# A nanobody interface on a bacterial nucleotidyltransferase domain

The target is a bacterial nucleotidyltransferase domain-containing protein, possibly represented here by just one domain. The site takes in its N-terminal segment, a helix and strand near its C-terminus, and neighbouring loops. The binder is a nanobody of 126 residues, which meets this surface through its variable loops, CDR1, CDR2 and CDR3.

Target sequence: MTAPVKQIDIKPEELQAVRKILEKHVPEFDVCAFGSRVQWKASRTSDLDLVVMTDKPLSLLQLIDLKEDFSNSDLSFKVDLVDWGATSENFKKIIEKQAVLIHKGNSK

Starting nanobody: QVQLQESGGGLVQAGGSLTLSCAVSGLTLSNYNMGWFRQAPGKEREFVAAIASIAGRKYYTDSVKGRFTISRDNAKNTVFLQMNSLKPEDTAVYYCAAGDNYYLGGVYRPEEYNYWGQGTQVTVSS

This is the structural model for those sequences.
Amino acid sequence: MTAPVKQIDIKPEELQAVRKILEKHVPEFDVCAFGSRVQWKASRTSDLDLVVMTDKPLSLLQLIDLKEDFSNSDLSFKVDLVDWGATSENFKKIIEKQAVLIHKGNSK
Amino acid sequence: QVQLQESGGGLVQAGGSLTLSCAVSGLTLSNYNMGWFRQAPGKEREFVAAIASIAGRKYYTDSVKGRFTISRDNAKNTVFLQMNSLKPEDTAVYYCAAGDNYYLGGVYRPEEYNYWGQGTQVTVSS
Repeated sequence: MTAPVKQIDIKPEELQAVRKILEKHVPEFDVCAFGSRVQWKASRTSDLDLVVMTDKPLSLLQLIDLKEDFSNSDLSFKVDLVDWGATSENFKKIIEKQAVLIHKGNSK
Repeated sequence: QVQLQESGGGLVQAGGSLTLSCAVSGLTLSNYNMGWFRQAPGKEREFVAAIASIAGRKYYTDSVKGRFTISRDNAKNTVFLQMNSLKPEDTAVYYCAAGDNYYLGGVYRPEEYNYWGQGTQVTVSS
């Protein structure tokens, strides 16, 4: 189940735009939101923090293409991407306490 | 509609092994957090292990890490808990549970689970 828009401090149309970019570039991966927009401590221009739930780190090309589409989008905020497979154990613990699913991957 | 039924409990000597099964009907396993909880007499129900809906990530309470393994068979709609190197303190009623939430941290909390089995007794003798 993905989080309803009211659980994330983001407009519905912005969430749909985010999901569309995720489906294009990382359709196989679950993606969670965390950070200030999940904790309702965000301003209008606060970053949206996302984590791609990988076993192994994404390829450099895949990550670059994903970041470029977010950068070229009409979103009013920056999207910060975290790769779970490349993340320290201490940071994983922080993410786990607050992360909510926003995009469900196509699993096999 | 949704039913969870545990099996495989019993009496076993310390150091022994058991495999618990949870047969599930009325839901698709990969869409749910599937968890194992246990309750010893006079104690609160405690988290043992889970397979999260998010990325199929597996979680274990510290006291069972390296000894217990959670798995699932989507074709049989069944969740398993392989319990090795059993200790007397593992004695409890073991419950299978399913929860449909979007929080990664929700796997640990019994209140985030909507469906529960009846439980199966595991008794580990010294």

Every structure and binding change described here comes from computer prediction, not from measurement. Residues are numbered sequentially along each chain, not by an antibody scheme. Replacements are always in the binder, and each variant is built on and compared with the incumbent, the best design so far.

## The loops around the target's N-terminus and strand

The first variant combines S53W and Y102P. In CDR2, Ser53 makes a hydrogen bond involving the backbone with target Lys104. In CDR3, Tyr102 lies against target Thr2, Ala3, Pro4, Gln7 and Val100, hydrogen bonds to Gln7, and pairs backbone to backbone with target Leu101. In terms of predicted binding, the pair is a large step backward from the incumbent. No reliable pose emerges. Proline lacks both the aromatic ring and a backbone NH, while tryptophan adds considerable bulk, so either could be responsible.

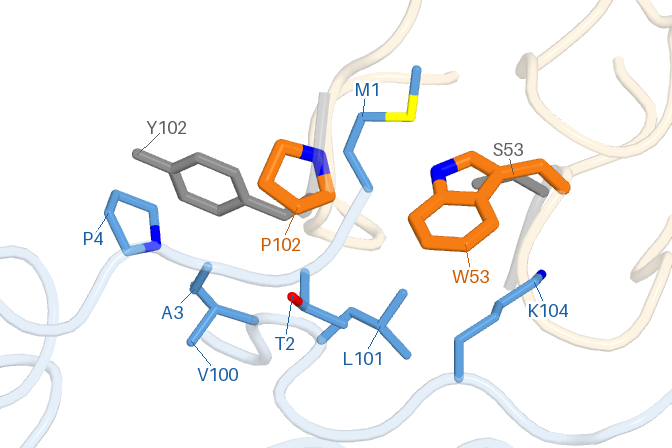
Y102P and S53W laid onto the incumbent's pose near target Met1 to Pro4, Val100, Leu101 and Lys104, with old side chains gray, new ones orange and target residues blue. The close-ups each come from a single predicted structure, whose polar contacts are dashed; some don't hold up in repeat predictions, and the text doesn't count them.

N31D changes a CDR1 asparagine that only brushes target Met1. Adding it to the binder should make binding essentially no different. Aspartate grazes Met1 in the same way, suggesting that this position is too peripheral for the new charge to matter. The incumbent keeps Asn31.

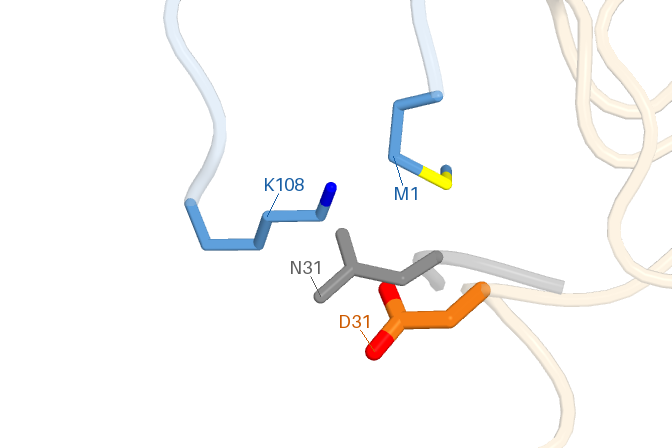
N31D with target Met1 and Lys108.

Y102L replaces the tyrosine that spans the target's N-terminal segment and Val100. For the binder in complex with the target, this is predicted to be an affinity-reducing change. The model cannot place the variant with confidence. Leucine is hydrophobic, but it probably cannot cover the same surface as a flat ring, and its side chain cannot hydrogen bond to Gln7.

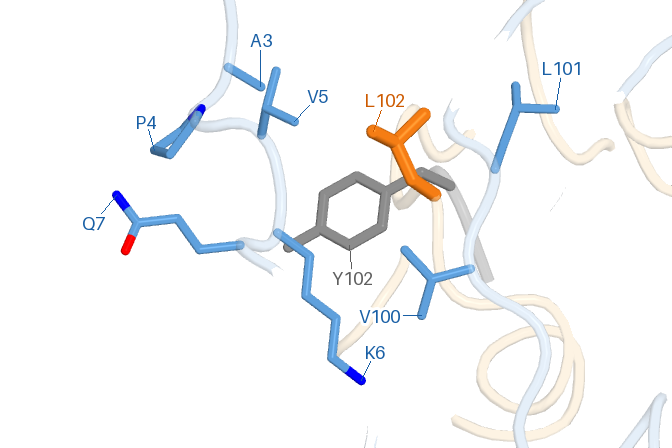
Y102L with target Ala3 to Gln7, Val100 and Leu101.

The next variant pairs K58T, at a CDR2 lysine with no consistent target contact, with Y102E at that same tyrosine. Were the binder to take on both, the expected result would be a large loss of binding. The pose is again uncertain. Glutamate, which would bring a charge to a largely nonpolar patch, is the likelier cause, although the replacements are not tested separately.

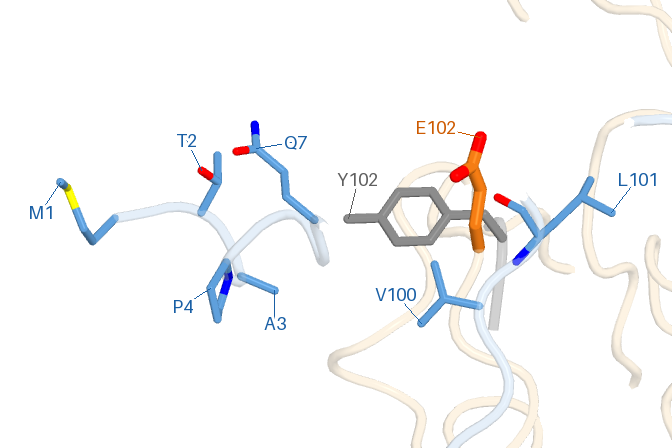
Y102E with target Met1 to Pro4, Gln7, Val100 and Leu101.

I54T and Y102S alter the tyrosine together with Ile54, a CDR2 residue nestled against target Cys32, Met53 and Leu101. In terms of computed binding, the combination falls far behind the incumbent. It yields no dependable complex. Each replacement puts a smaller, more polar side chain on a hydrophobic surface, and both may contribute.

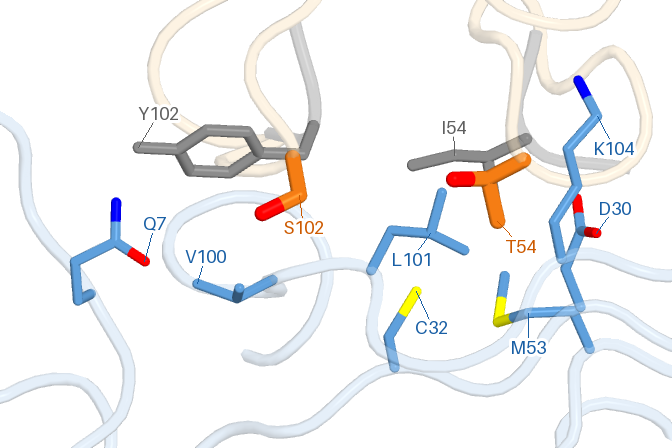
Y102S and I54T with target Gln7, Cys32, Met53, Val100 and Leu101.

G105W adds a large side chain to CDR3, where Gly105 makes a backbone-to-backbone hydrogen bond with target Glu96. The prediction is that binding should be about the same. Trp105 rests on target Lys97, and binder Ser30 gains a backbone hydrogen bond to target Lys104, but the Glu96 bond disappears and binder Leu104 no longer packs against target Ala99. Gains and losses plausibly cancel, and the incumbent keeps glycine.

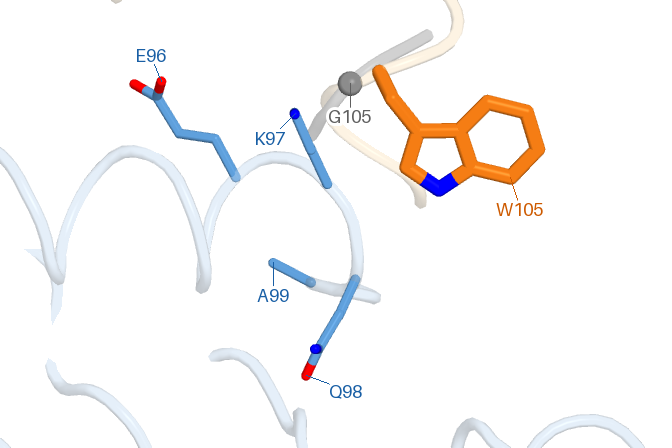
G105W with target Glu96, Lys97, Gln98 and Ala99.

Y102V puts a short, branched side chain in place of the ring that contacts target Pro4, Gln7 and Val100. The model treats this as an affinity-reducing change. It finds no trustworthy pose. As with leucine, hydrophobic character alone seems insufficient to stand in for tyrosine.

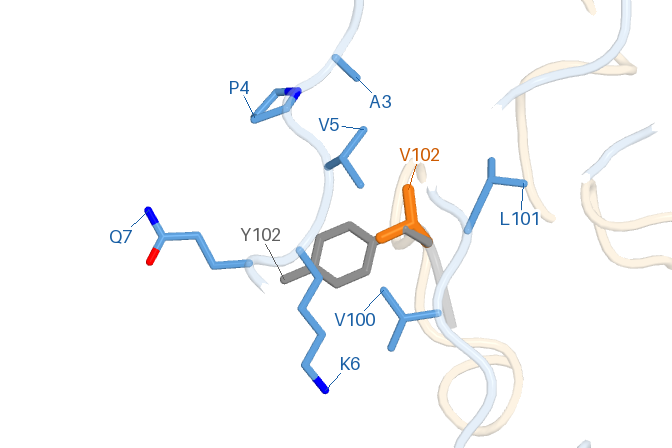
Y102V with target Ala3 to Gln7, Val100 and Leu101.

Y102A trims the same side chain, with its packing and its bond to target Gln7, to a methyl group. Were the binder to take this on, the predicted result would be a severe loss of binding. No convincing complex forms in the model. Since alanine can still make backbone hydrogen bonds, this single replacement points to the tyrosine side chain as an anchor, whose job leucine and valine may partly do. The starting design remains the incumbent.

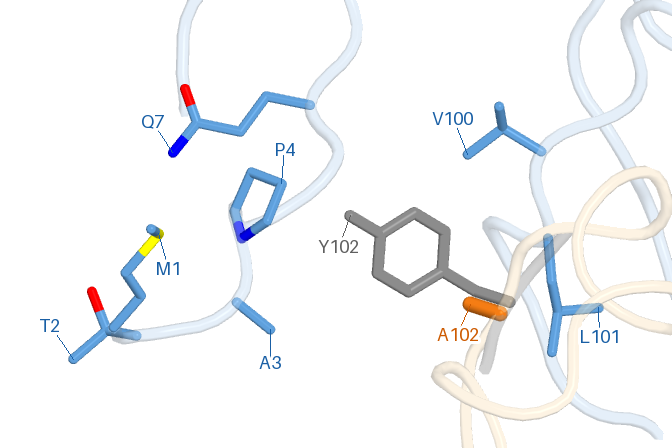
Y102A with target Met1 to Pro4, Gln7, Val100 and Leu101.

S30F and D100R come together. Ser30 in CDR1 lightly touches target Lys104, while Asp100 in CDR3 sits against target Met1. In terms of predicted binding, this variant is a major step backward. Its placement on the target is unresolved. Reversing the charge at binder position 100 could disturb CDR3 or its fit against Met1, but this variant cannot separate that from the effect of phenylalanine.

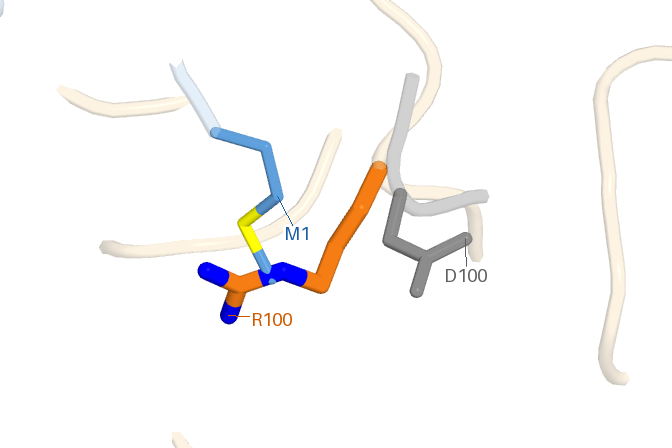
D100R laid onto the incumbent's pose beside target Met1.

## CDR2 and the patch around target Met53

I54M exchanges the branched isoleucine on target Cys32, Met53 and Leu101 for a longer, more flexible side chain. In the model, adding it should make binding weaker. Met54 retains Cys32 and Leu101 but touches target Asp30 instead of Met53, while binder Leu104 picks up target Met53 and Trp84. Those added contacts do not bring a better outcome, perhaps because the compact isoleucine fits this patch more closely.

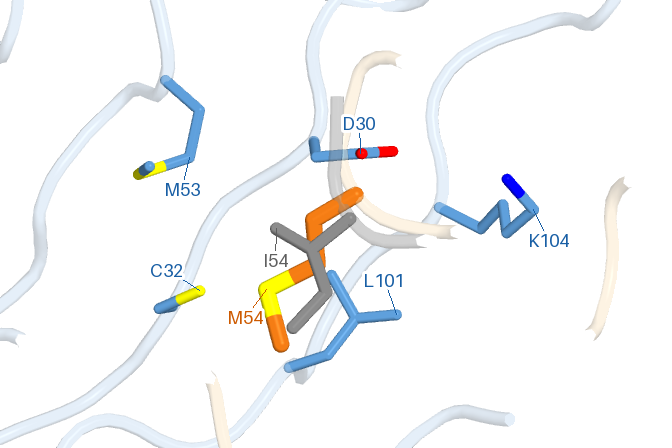
I54M with target Asp30, Cys32, Met53, Leu101 and Lys104.

R57L replaces a CDR2 arginine that leans on target Met53 and Trp84. For the complex, this is a predicted affinity-enhancing change. Leu57 keeps the contact with Trp84 and gives up Met53. The arginine has no salt bridge to the target to lose, so leucine probably supplies useful nonpolar packing without the cost of partly burying a charge. R57L is carried forward in the new incumbent.

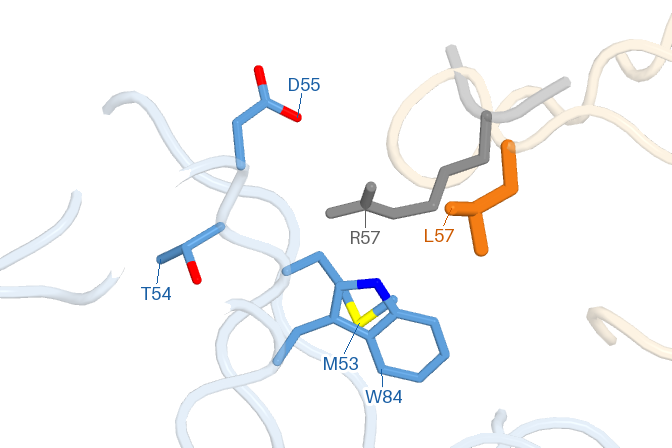
R57L with target Met53, Thr54, Asp55 and Trp84.

## CDR3 and the neighbouring side chains

G105W is now made alongside Leu57, in a design where Gly105 makes only glancing contact with target Glu96. Were the binder to take it on, the computed result would be an improvement in binding. Trp105 lies across target Lys97 and Gln98, although binder Leu104 loses both its packing and its backbone hydrogen bond with target Ala99. The same replacement was neutral earlier. Here glycine has no Glu96 bond to surrender and the ring reaches more of the target, which may explain the difference. The incumbent now carries R57L and G105W.

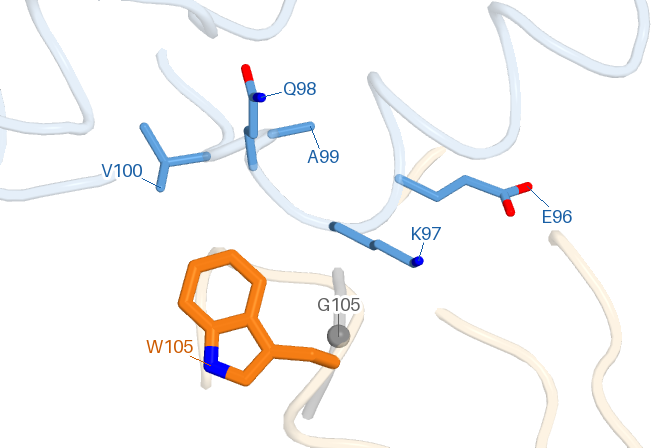
G105W with target Glu96 through Val100.

N101Q and Y102Q change adjacent CDR3 residues. Asn101 skims target Met1, and Tyr102 now touches Met1 as well as its original partners. In terms of predicted binding, the pair is a step backward from the incumbent. Gln101 has no lasting contact. Gln102 keeps the backbone pairing with target Leu101 and packs against that residue, but loses the N-terminal segment, Gln7 and Val100. That lost surface is the likely cause, consistent with the other replacements of this tyrosine, though N101Q may contribute.

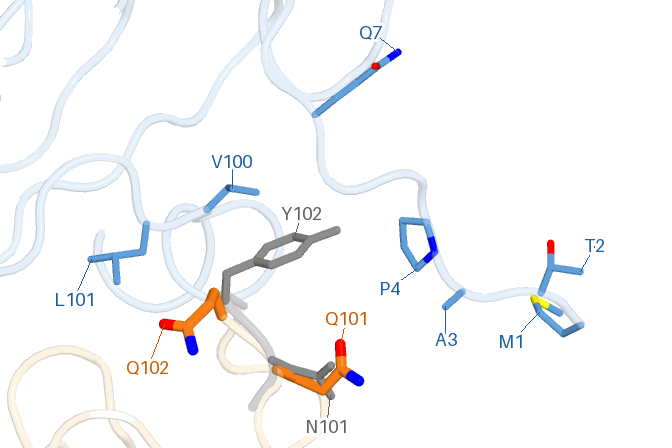
Y102Q and N101Q with target Met1 to Pro4, Gln7, Val100 and Leu101.

Another variant joins N31Y with L57I. Binder Asn31 is at the fringe of target Met1 and Lys104, and Leu57 rests on target Trp84. Adding both is expected to make binding weaker. Tyr31 gains packing on Lys104 and Ile57 still meets Trp84, while binder Trp105 loses target Gln98. These contacts do not clearly explain the decline, and neither replacement can be singled out.

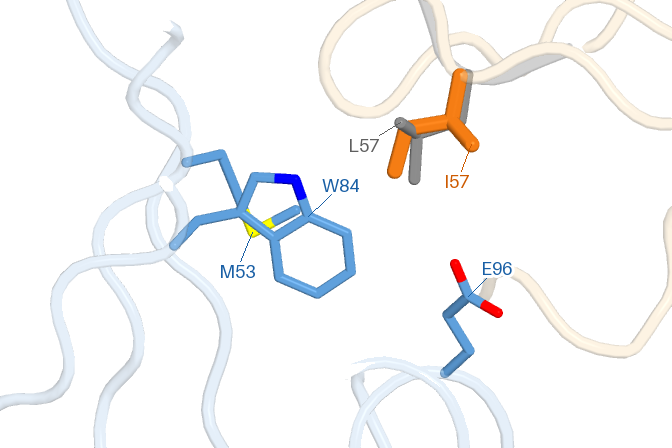
L57I with target Met53, Trp84 and Glu96.

L104Y enlarges the CDR3 leucine that packs against target Glu96. This is modelled as a strongly affinity-reducing change. The variant has no well-defined pose. A longer, rigid ring may not fit where leucine does, and crowding here could displace the loop that also carries Tyr102.

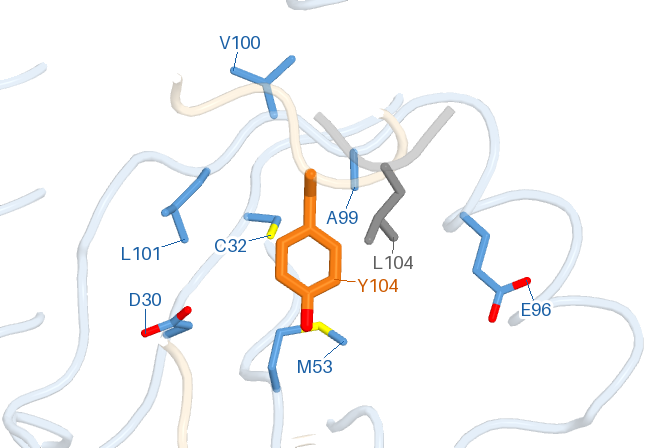
L104Y with target Asp30, Cys32, Met53, Glu96 and Ala99 to Leu101.

## The target's Lys104 and Asp30 loops and the Glu96 helix

S53D introduces a negative charge where binder Ser53 hydrogen bonds to target Lys104 through both backbone and side-chain interactions. Were the binder to take it on, the predicted result would be a loss of binding. Asp53 keeps the backbone bond and forms a salt bridge with Lys104, but it also sits close to target Asp30. Repulsion between the carboxylates, along with the cost of stripping water from the new charge, may outweigh the salt bridge.

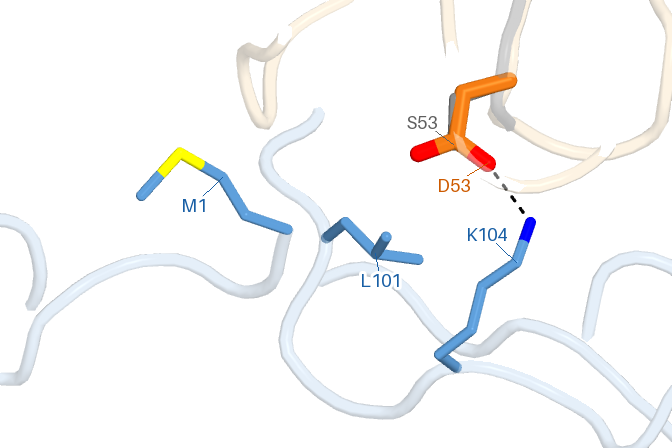
S53D with target Met1, Leu101 and Lys104.

S30F and W105M alter CDR1 and CDR3 together. Binder Ser30 has a backbone hydrogen bond to target Lys104, and Trp105 covers target Lys97 and Gln98. In terms of predicted binding, the pair is an improvement over the incumbent. Phe30 preserves the bond and adds packing on target Lys104 and Ser107. Met105 contacts target Glu96 and Lys97, and binder Leu104 recovers its packing and backbone bond with target Ala99.

The ring may benefit from lysine's nonpolar stem, and flexible methionine may let CDR3 settle against the target, but the credit cannot be divided. The result also casts suspicion on D100R in the earlier pairing with S30F, although the background differs. Both replacements join R57L in the incumbent.

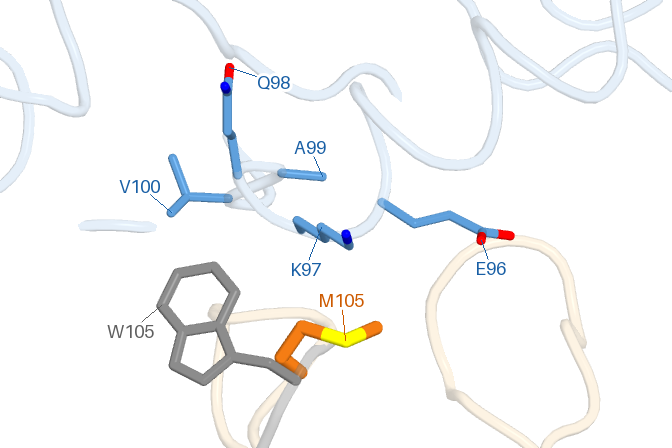
W105M with target Glu96 through Val100.

A55N changes a CDR2 alanine that packs on target Met53 and makes a backbone hydrogen bond to target Asp30. By prediction, adding it should make binding much weaker. The model no longer settles on a pose. A larger, polar side chain probably suits this close approach poorly and may disrupt the backbone bond.

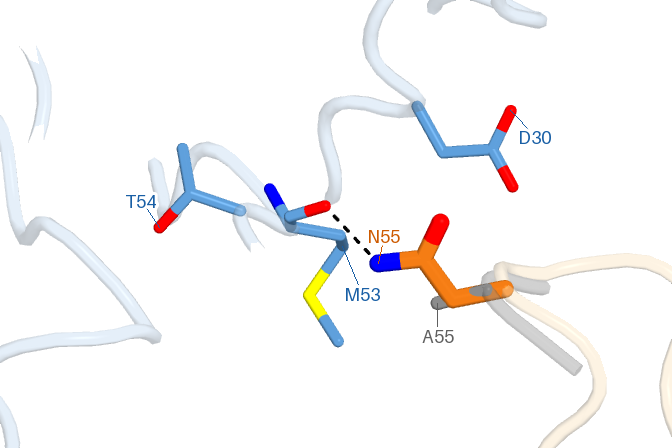
A55N with target Asp30, Met53 and Thr54.

S53W, this time alone, replaces the binder serine that hydrogen bonds to target Lys104. For the complex, it is predicted to be a sharply affinity-reducing change. Trp53 retains the backbone bond and packs on target Met1, Leu101 and Lys104, but the other hydrogen bond is gone. The added contacts would not suggest so large a decline. Taken with S53D, the result implies that this position prefers a small, neutral hydrogen-bonding group.

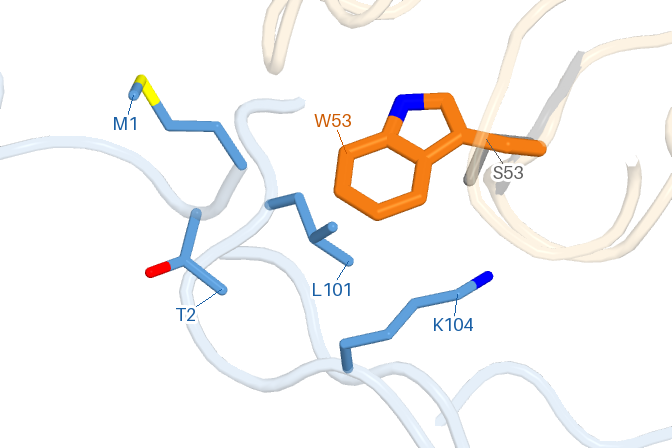
S53W with target Met1, Thr2, Leu101 and Lys104.

## The interface as a whole

The best design carries S30F, R57L and G105M relative to the start. Its interface is modelled with confidence, and its predicted binding is far better than that of the starting nanobody.

Final nanobody: QVQLQESGGGLVQAGGSLTLSCAVSGLTLFNYNMGWFRQAPGKEREFVAAIASIAGLKYYTDSVKGRFTISRDNAKNTVFLQMNSLKPEDTAVYYCAAGDNYYLMGVYRPEEYNYWGQGTQVTVSS

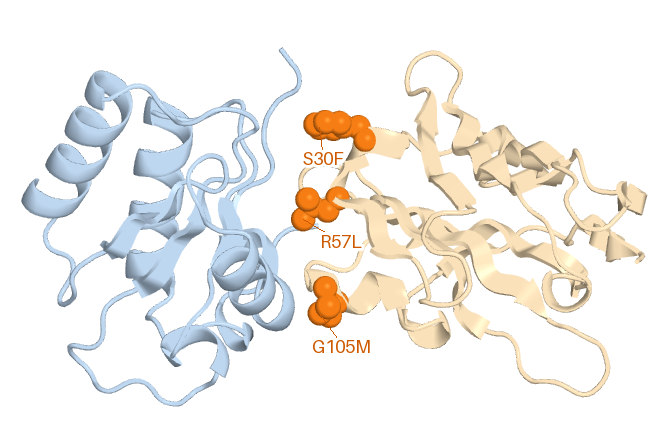
The final complex, with the target pale blue, the binder pale orange and side chains that differ from the start shown as orange spheres.

The predictions favor keeping the binder's central contacts intact. Tyr102 lays its ring across the target's N-terminal segment and Val100, hydrogen bonds to Gln7, and pairs its backbone with target Leu101. Every variant that removes it fares worse. Binder Leu104 holds target Glu96 and Ala99, and does better than tyrosine. In CDR2, the target appears to want a small, neutral serine at 53 beside its Lys104, a compact hydrophobic isoleucine at 54 on its Cys32, Met53 and Leu101, and a small alanine at 55 near its Asp30.

Around that core, the predictions favor nonpolar packing: leucine over arginine at binder position 57 against target Trp84, and, as a pair, Phe30 against target Lys104 and Ser107 with Met105 against target Glu96 and Lys97. Binder Tyr59, never varied, also packs against and hydrogen bonds to Glu96 in this design. The changes to avoid are shrinking Tyr102, enlarging binder positions 53, 55 or 104, and placing a negative charge near target Asp30, even when it gains a salt bridge.